# Antibody loops against a bacterial glutaredoxin family protein

The target is a glutaredoxin family protein from bacteria: MPDAVIVYSQEGCPPCGAVKEYLTRRGVPFVVKDIGRDVSARNEFLRKGFRGTPVVLVGDEAIVGFDRARIDRALLRQPRGEQAKTPVDIVW
The starting antibody, heavy and light variable domains, each numbered straight through from its first residue: VH: QVQLQQSAAELARPGASVKMSCKASGYTSTDNGFHWVKQRPGQGLEWIGYIFPDLGIIEYNQNFKDKTTLTADKSSSTAYMQLNSLTSEDSAVYYCARDKGEITAAYWGQGTLVTVSA VL: DIVLTQSPASLAVSLGQRATISCRASESLSSGSDKYLNWFQQTPGQPPKLLIYGASKLQSGVPARFSGSGSGTDFSLNIHPMEEDDTAMYFCQQSKIMPLTFGGGTKLEIK

Backbone model:
Amino acid sequence: MPDAVIVYSQEGCPPCGAVKEYLTRRGVPFVVKDIGRDVSARNEFLRKGFRGTPVVLVGDEAIVGFDRARIDRALLRQPRGEQAKTPVDIVW
Amino acid sequence: QVQLQQSAAELARPGASVKMSCKASGYTSTDNGFHWVKQRPGQGLEWIGYIFPDLGIIEYNQNFKDKTTLTADKSSSTAYMQLNSLTSEDSAVYYCARDKGEITAAYWGQGTLVTVSA
Amino acid sequence: DIVLTQSPASLAVSLGQRATISCRASESLSSGSDKYLNWFQQTPGQPPKLLIYGASKLQSGVPARFSGSGSGTDFSLNIHPMEEDDTAMYFCQQSKIMPLTFGGGTKLEIK
């Protein structure tokens, strides 16, 4: 069961920063996967058919770009018991 | 099959810059990433960096970040590396390698020899 | 940076016998079923040649007498049977986290 929100990100990506800031302000725990430096994250990203950052993965739903409305709706559909606490990997 | 043509040997003075090229032919993969590797005489291999224009990715080994500039021309399948502020420590063979996907340097050029002397 | 330690630094093997070269990583090179360890061969005056990728996958055009194994932090390259053309330097490389790094190399010779 995927309990964490995943943000596929890279250096030099202003909307990637915007997504991370938004999730941080909302208290949403998330893990950042850097597709430039982390080859396993890059391979995972490309195998899923993604071709640009950011991509926000909420459960099995992939949200391309900073789409606040879609992110909010996807978060509401997450199973009960999802993490509401501040994740240790939040940077910003 | 895939062939990489690297530019000719360079003889340079300390403090100068050189720019070398690496042209790929014979294969038309959608993954056009290039690796650059340094090898000093009788020494091991040192990864300089990687350029993958499709995702806007350029990654440098920190040891080379101020020494090198990587660029590429997608239309001609050519990668370039510029070495700046040359010293005798920069005398080496510089290889380019074409990635075959998933960060796998599968195809290598014959190298460009750079000699830095006063 | 991930450090790769190759052993031995030098190895002499009789024609027809088995050569084994080890590579140990300072952190795991496994992620799911993927293993981010490659092996390269380099003869004098030539560029490196990819032999093995993904720890155990044989590159096209490489003889089946080359094989790779391992997971996590410990990996091996095997050559069996040893042939004259196998006299070269061998390097492992990790391709999991940039900067990519190479092992220090192993010189392999016919005994």
């Amino acid at each position: 069961m995927p309990d964490a929100v995943i943000v596929y990100s890279q250096e030099g990506c202003p909307p990637c920063g915007a997504v991370k800031e938004y999730l941080t302000r909302r208290g949403v725990p998330f893990v950042v996967k850097d597709i430039g430096r982390d080859v396993s994250a890059r391979n995972e990203f490309l195998r899923k058919g993604f071709r640009g950052t950011p991509v926000v993965l909420v459960g099995d739903e992939a949200i391309v770009g900073f789409d606040r409305a879609r992110i909010d709706r996807a978060l509401l559909r997450q199973p009960r018991g999802e993490q509401a606490k501040t994740p240790v990997d939040i940077v910003w | 099959q895939v062939q990489l043509q690297q530019s000719a040997a360079e003889l340079a003075r300390p403090g100068a810059s050189v720019k070398m090229s690496c042209k790929a032919s014979g294969y038309t993969s959608t993954d056009n990433g290039f690796h650059w590797v340094k090898q000093r005489p009788g020494q091991g291999l040192e990864w300089i960096g990687y350029i993958f224009p499709d995702l806007g990715i350029i990654e440098y080994n920190q040891n080379f970040k101020d020494k090198t500039t990587l660029t590429a021309d997608k239309s001609s399948s050519t990668a370039y590396m510029q070495l700046n502020s040359l010293t005798s420590e920069d005398s080496a063979v510089y290889y380019c390698a074409r990635d075959k996907g998933e960060i796998t340097a599968a195809y290598w050029g014959q190298g460009t020899l750079v000699t830095v002397s006063a | 940076d991930i450090v790769l330690t190759q052993s031995p630094a030098s190895l002499a093997v009789s024609l027809g016998q088995r050569a084994t070269i080890s590579c140990r990583a300072s952190e795991s090179l496994s992620s799911g079923s993927d293993k981010y360890l490659n092996w390269f061969q380099q003869t004098p005056g030539q560029p490196p040649k990819l032999l093995i990728y993904g720890a155990s996958k044989l590159q096209s055009g490489v003889p089946a007498r080359f094989s790779g194994s391992g997971s996590g932090t410990d990996f091996s390259l095997n050559i069996h049977p040893m042939e004259e053309d196998d006299t070269a330097m061998y390097f492992c490389q990790q391709s999991k986290i940039m900067p990519l790094t190479f092992g220090g190399g192993t010189k392999l010779e016919i005994k």

Every structure and every binding outcome below comes from computation; nothing here has been measured in a laboratory.

## Across the three heavy-chain loops

Start with two mutations in the heavy chain: tyrosine in place of Phe52 and phenylalanine in place of Glu102. In the starting design, Phe52 packs against the target's Arg42, while Glu102 packs on Asn43 and forms a salt bridge with Arg47. What happens to binding? It is predicted to fall sharply, and the starting design stays the incumbent. The model settles on no reliable placement for the variant, so there are no new contacts to read. One likely factor is charge: phenylalanine cannot pair with Arg47 as glutamate does. The two mutations were not separated, though.

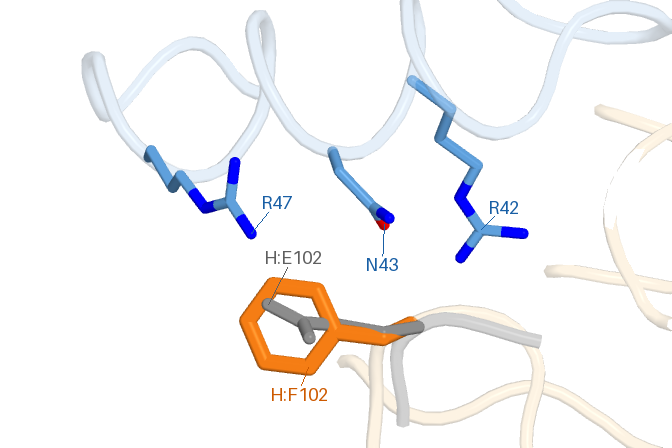
Phenylalanine (orange) in place of heavy Glu102 (gray), with the target's Arg42, Asn43 and Arg47 in blue. Each close-up shows one of several predicted models, with close polar atoms joined by dashes; only those that persist from model to model count as bonds in the text.

Would valine in place of heavy Thr30 likely compromise the antibody's hold? Thr30 sits in the first heavy loop and has no steady contact with the target. Yes, the prediction is a plain loss, and the incumbent stands. The variant's pose is uncertain, and since the threonine was not touching the target, the contacts offer no explanation.

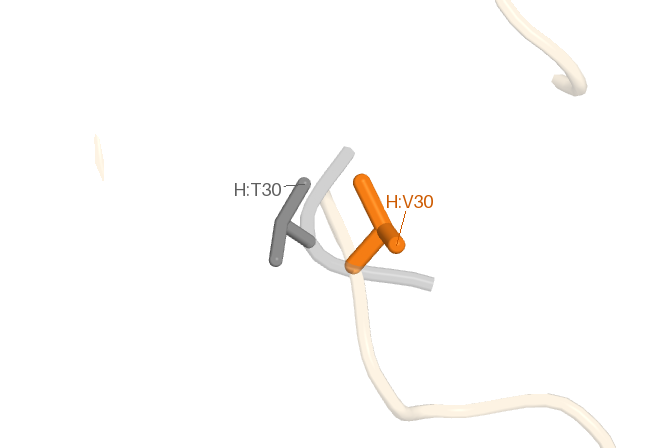
Valine in place of heavy Thr30, laid onto the earlier design's pose, with no target residue close enough to be drawn.

Next comes lysine in place of heavy Gly56, in the second heavy loop, where the glycine only grazes the target's Gln10. Is this variant predicted to improve on the incumbent? Yes, it is a plain improvement, and Lys56 is carried forward. The lysine's backbone now hydrogen-bonds to Gln10, and neighboring heavy Ile57 gains packing on the target's Ile35. Because the new bond runs through the backbone, lysine's charge is not an obvious cause. The contacts show a closer fit without saying why lysine brings it.

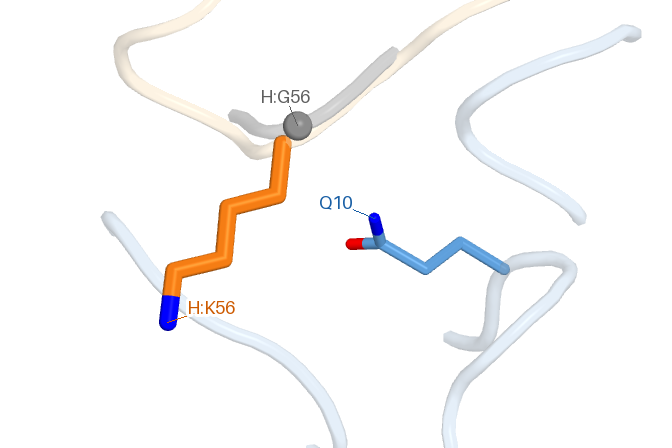
Lysine in place of heavy Gly56, beside the target's Gln10.

Now put threonine in place of heavy Lys56 and asparagine in place of heavy Glu102. The lysine brings its backbone hydrogen bond to Gln10; the glutamate brings its packing on Asn43 and its salt bridge with Arg47. What happens to binding? The model expects a large drop, so the incumbent keeps both residues. The predicted complex is too uncertain to show new contacts. Asparagine is polar but uncharged, so the loss of the pairing with Arg47 may contribute, though the threonine could equally be at fault.

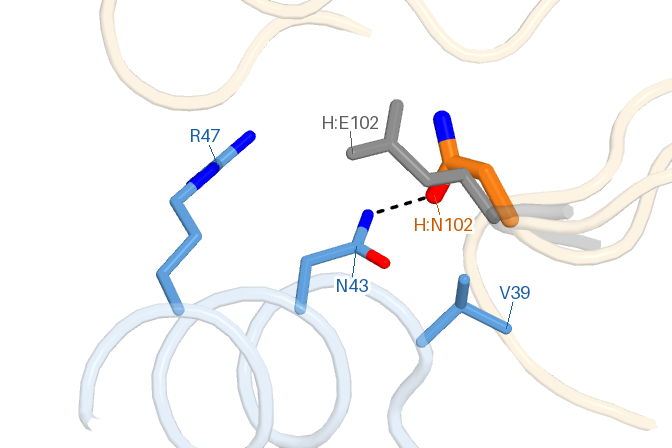
Asparagine in place of heavy Glu102, near the target's Val39, Asn43 and Arg47.

## Heavy Leu55 and the light-chain loops

On the light chain, consider asparagine in place of Asp34 together with leucine in place of Ile97. Asp34 forms a salt bridge with the target's Arg47, and Ile97 packs on Asp38. Would the pair likely compromise the hold? Yes, and badly, according to the prediction; neither mutation is kept. No trustworthy pose emerges. Neutral asparagine cannot form the salt bridge, which is a plausible part of the cost, but the leucine's share is unknown.

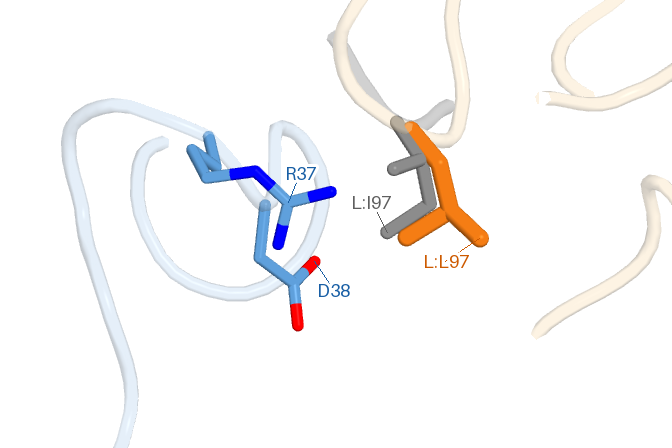
Leucine in place of light Ile97, laid onto the earlier design's pose, near the target's Arg37 and Asp38.

The same leucine in place of light Ile97 returns, now with isoleucine in place of heavy Leu55. Leu55 hydrogen-bonds to Gln10 through its backbone and packs on Arg51. Is this variant predicted to be better than the incumbent? No, it is a large step backward, and the incumbent is unchanged. The model cannot place it with confidence. Both swaps trade one greasy side chain for another of equal size, so the likely issue is shape, at one position or both.

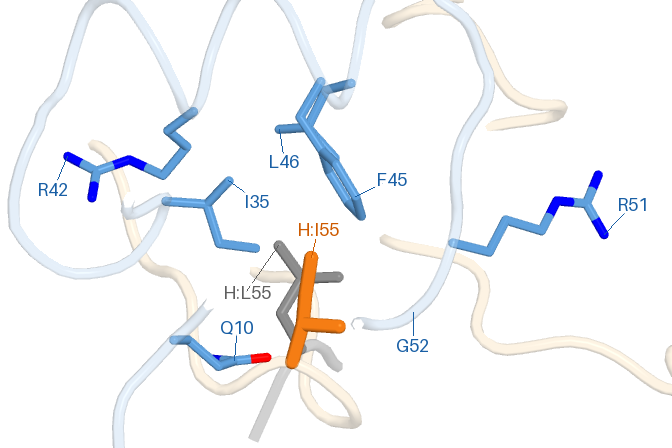
Isoleucine in place of heavy Leu55, surrounded by target residues including Gln10, Ile35, Arg42 and Arg51.

Try phenylalanine in place of heavy Leu55 and arginine in place of heavy Lys56, two neighbors that each hydrogen-bond to Gln10 through the backbone, with Leu55 also packing on Arg51. What happens to binding? Another steep predicted decrease leaves the incumbent as it was. The interface cannot be read from such an uncertain model. Phenylalanine is bulkier than leucine and may not fit, while arginine at least preserves the positive charge. Still, the pair was tested only as a pair.

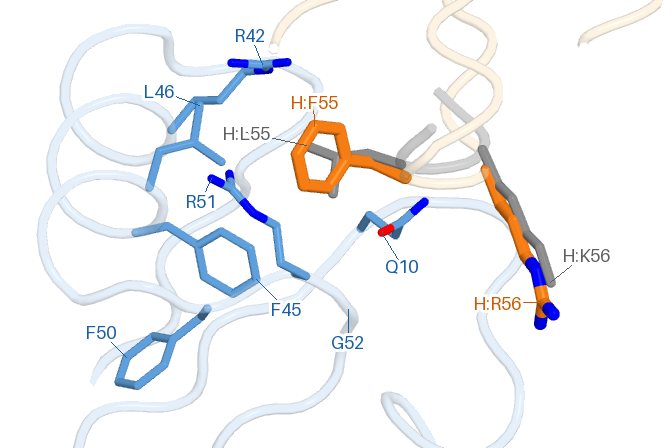
Phenylalanine in place of heavy Leu55 and arginine in place of heavy Lys56, near the target's Gln10, Arg42 and Arg51.

Would phenylalanine in place of heavy Leu55 fare differently alongside alanine in place of light Ser95, or would this also compromise the hold? Leu55 has the contacts just described, and Ser95 only brushes the target's Val39. The hold is again predicted to weaken greatly, so both original residues stay. No dependable contacts can be listed. Phenylalanine's bulk is the shared suspect in these two variants, although neither tests it alone.

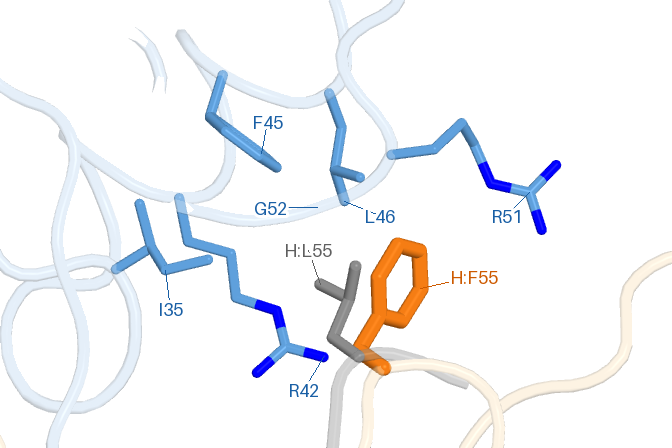
Phenylalanine in place of heavy Leu55, near the target's Ile35, Arg42, Phe45 and Arg51.

## Around Val39, Gly36 and Arg37

Two heavy-chain mutations come next: histidine in place of Phe52, which packs on Arg42, and tyrosine in place of Ile103, which packs on Val39 and Arg42. Is the variant predicted to improve on the incumbent? No, it falls far behind. Its pose is unsettled, so the fate of those contacts is unclear. Tyrosine is larger and more polar than isoleucine, which may suit greasy Val39 less well, but the histidine may matter too.

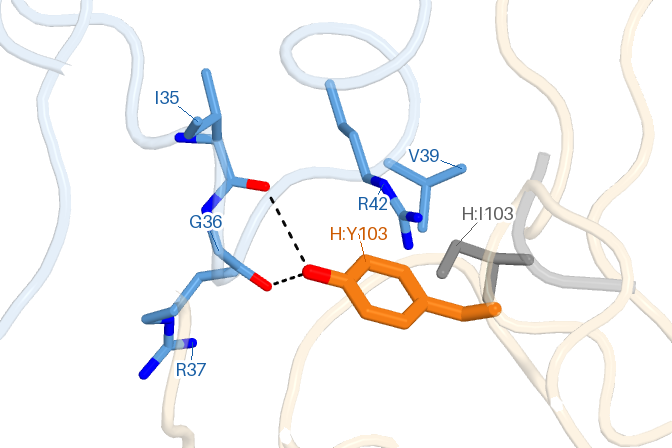
Tyrosine in place of heavy Ile103, near the target's Val39 and Arg42.

Now take glutamine in place of heavy Glu59 and phenylalanine in place of light Ser31. Glu59 packs on Gly36 and Arg37 but sits close to the target's Asp34, which carries the same negative charge. Ser31 only skims Ser40. What happens to binding? It is predicted to decrease greatly, and the incumbent holds. The model gives no firm arrangement. Glutamine removes the like-charge clash, so the result is surprising on that score; the large phenylalanine may be the problem, but nothing here isolates it.

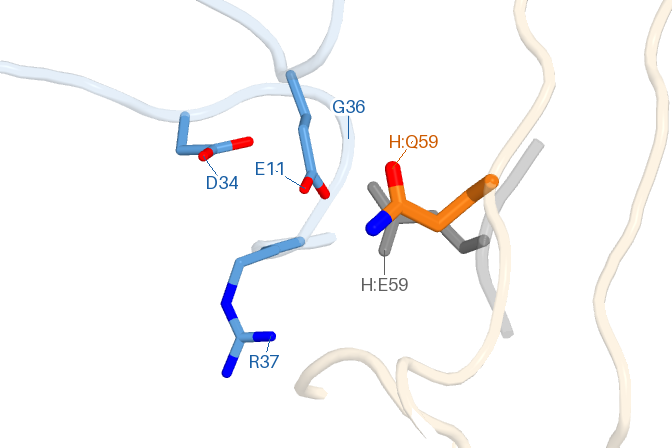
Glutamine in place of heavy Glu59, near the target's Asp34, Gly36 and Arg37.

Glu59 changes again, this time to isoleucine, together with asparagine in place of heavy Gly33, a first-loop residue with no steady target contact. Would these mutations likely compromise the hold? Unlikely: it is predicted to tighten by a large margin, and both mutations join Lys56 in the new incumbent. Ile59 keeps the packing on Gly36 and Arg37, while Asn33 still makes no steady contact. Heavy Leu55 gains packing on Arg42, and heavy Ile103 loses its packing on Val39 and Arg42. Shedding the negative charge near Asp34 while keeping a greasy surface probably helps, but Asn33's contribution is not separated.

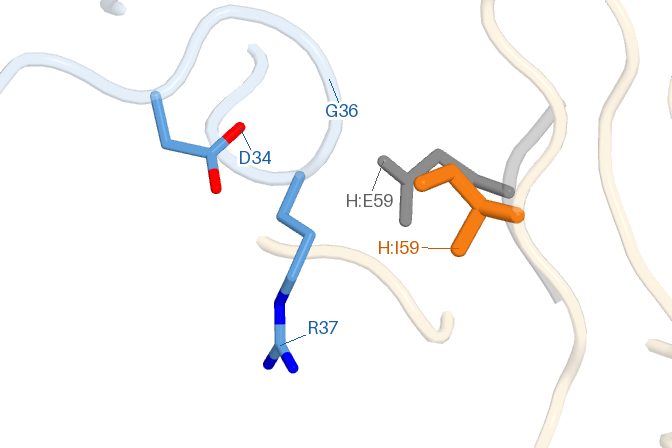
Isoleucine in place of heavy Glu59, near the target's Asp34, Gly36 and Arg37.

## The third light loop and the middle of the second heavy loop

Consider a single mutation, asparagine in place of light Ser95, which lightly touches Val39. Is it predicted to improve on the incumbent? No, it is a large step backward, and Ser95 remains. The asparagine touches Val39 just as lightly. Elsewhere, heavy Ile103 regains packing on Val39, but heavy Leu55 loses Arg42 and light Asp34 loses its salt bridge with Arg47. That lost charge pairing may be part of the cost.

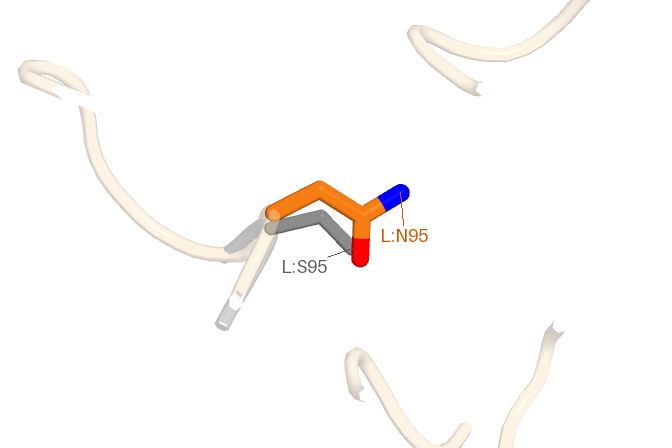
Asparagine in place of light Ser95, with no target residue close enough to be drawn.

Put valine in place of heavy Ile57, which packs on the target's Gly36. What happens to binding? This one mutation is predicted to cut it heavily, so Ile57 stays. The variant has no clear pose. Valine is just as greasy but slightly smaller, so the likely reason is lost packing.

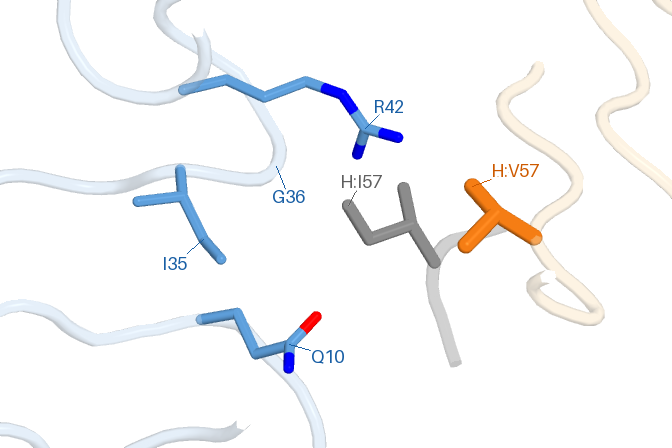
Valine in place of heavy Ile57, near the target's Gln10, Ile35, Gly36 and Arg42.

Would arginine in place of light Ser95, the residue lightly touching Val39, compromise the hold? Yes, the predicted loss is large, and the serine is retained. The arginine's position is not resolved. A long, positively charged side chain is probably a poor neighbor for greasy Val39.

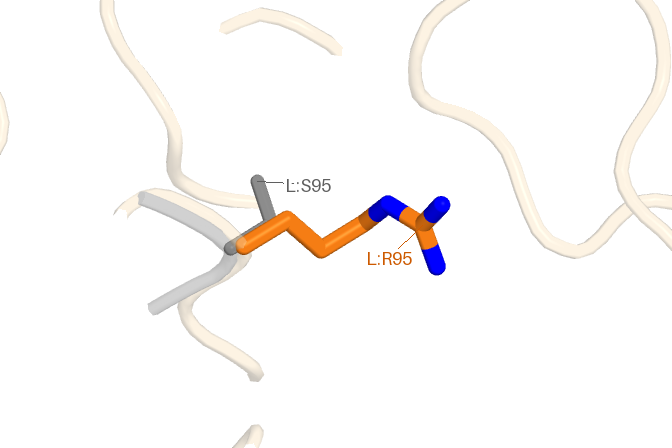
Arginine in place of light Ser95, with no target residue close enough to be drawn.

Two more light-chain mutations follow: glycine in place of Lys96 and glutamine in place of Met98. Each original residue forms a backbone-to-backbone hydrogen bond, Lys96 with Val39 and Met98 with Arg37, and Met98 also packs on Arg37. Is the variant predicted to be an improvement? No, it is much worse than the incumbent. Whether the hydrogen bonds survive cannot be told from the uncertain model. Glutamine is more polar than methionine and may pack less well, but the glycine could also be responsible.

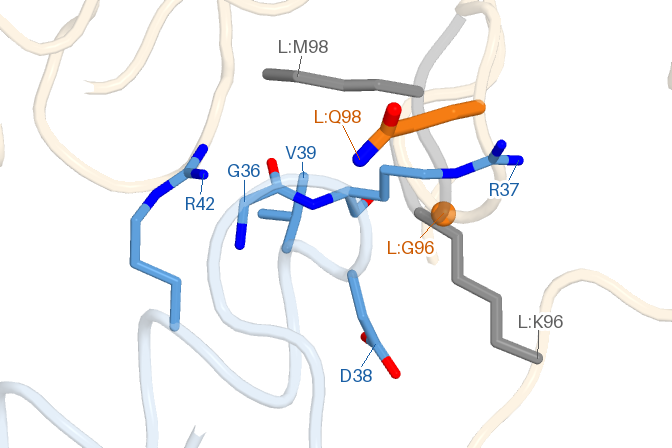
Glutamine in place of light Met98 and glycine in place of light Lys96, laid onto the earlier design's pose, near the target's Arg37 and Val39.

Next, asparagine replaces heavy Ile57, with its packing on Gly36, and valine replaces light Lys96, with its backbone bond to Val39. What happens to binding? A severe predicted drop leaves the incumbent in place. No contacts can be assigned with confidence. Polar asparagine is a weak substitute for isoleucine's greasy packing, a likely factor, while the valine's effect remains unknown.

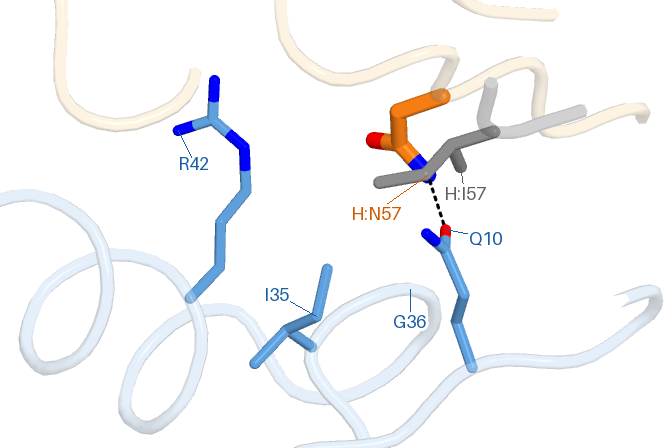
Asparagine in place of heavy Ile57, near the target's Gln10, Ile35, Gly36 and Arg42.

Asparagine in place of light Ser95 comes back, now paired with asparagine in place of heavy Phe52. Ser95 brushes Val39, and Phe52 packs on Arg42. Would the pair likely compromise the hold? Unlikely; the hold is predicted to tighten plainly, and both mutations are carried forward. Asn52 and Asn95 make only light contact with Arg42 and Val39. Around them, heavy Asp31 gains a salt bridge with Arg42 and packing on Leu46, and heavy Asn33 now hydrogen-bonds to Arg42. In exchange, heavy Tyr50 loses packing on Arg42, and the salt bridges from heavy Glu102 and light Asp34 to Arg47 disappear. The smaller Asn52 may leave room for its neighbors to reach Arg42. Since Asn95 alone is predicted to hurt, Asn52 probably supplies the gain, though it was never tried alone.

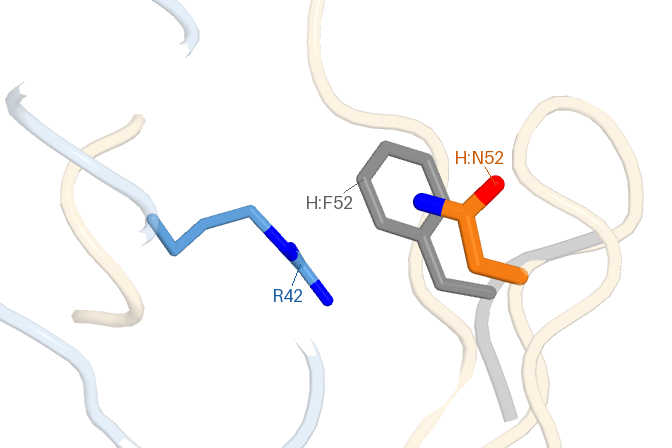
Asparagine in place of heavy Phe52, beside the target's Arg42.

This last variant is the best design overall, predicted to be far better than the start. It carries heavy Asn33, Asn52, Lys56 and Ile59, and light Asn95: VH: QVQLQQSAAELARPGASVKMSCKASGYTSTDNNFHWVKQRPGQGLEWIGYINPDLKIIIYNQNFKDKTTLTADKSSSTAYMQLNSLTSEDSAVYYCARDKGEITAAYWGQGTLVTVSA VL: DIVLTQSPASLAVSLGQRATISCRASESLSSGSDKYLNWFQQTPGQPPKLLIYGASKLQSGVPARFSGSGSGTDFSLNIHPMEEDDTAMYFCQQNKIMPLTFGGGTKLEIK

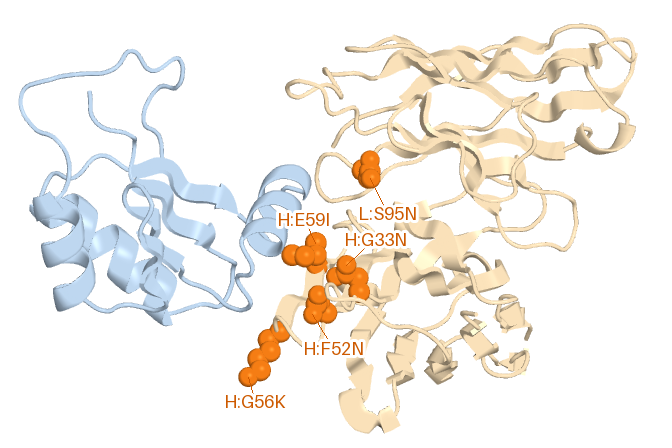
The whole final complex, with the target in pale blue, the antibody in pale orange, and heavy Asn33, Asn52, Lys56 and Ile59 and light Asn95 as orange spheres.

## What this target wants from a binder

The predictions favor surrounding the target's Arg42 with polar and acidic partners. In the final model, heavy Asp31 supplies a negative charge, while heavy Asn33 and Tyr50 supply hydrogen bonds. At heavy 52, small asparagine seems to suit this arrangement; tyrosine and histidine appeared only in losing pairs.

Along Gln10, Ile35 and Gly36, the favored surface is greasy and closely fitted. Heavy Ile57 has the clearest support, since even valine alone is predicted to cost a great deal. Leucine is the safer choice at heavy 55, with the caution that its replacements were always tested with a partner. Lysine at heavy 56 helps on its own. Next to Gly36 and Arg37, isoleucine at heavy 59 looks better than an acidic residue facing Asp34, although losing the charge was not enough in the glutamine pair.

On the light chain, Lys96 and Met98 hold Val39 and Arg37 through their backbones, so the predictions favor leaving both alone. Position 95 is sensitive: arginine looks poor, and asparagine looks useful only alongside heavy Asn52. Glutamate at heavy 102 is also worth keeping, but its salt bridge with Arg47 is not essential, because the final model does without it.

Things to avoid are extra bulk at heavy 55, polar substitutes for heavy Ile57, and negative charge near Asp34. Where mutations came in pairs, these lessons remain suggestions until each is tried alone.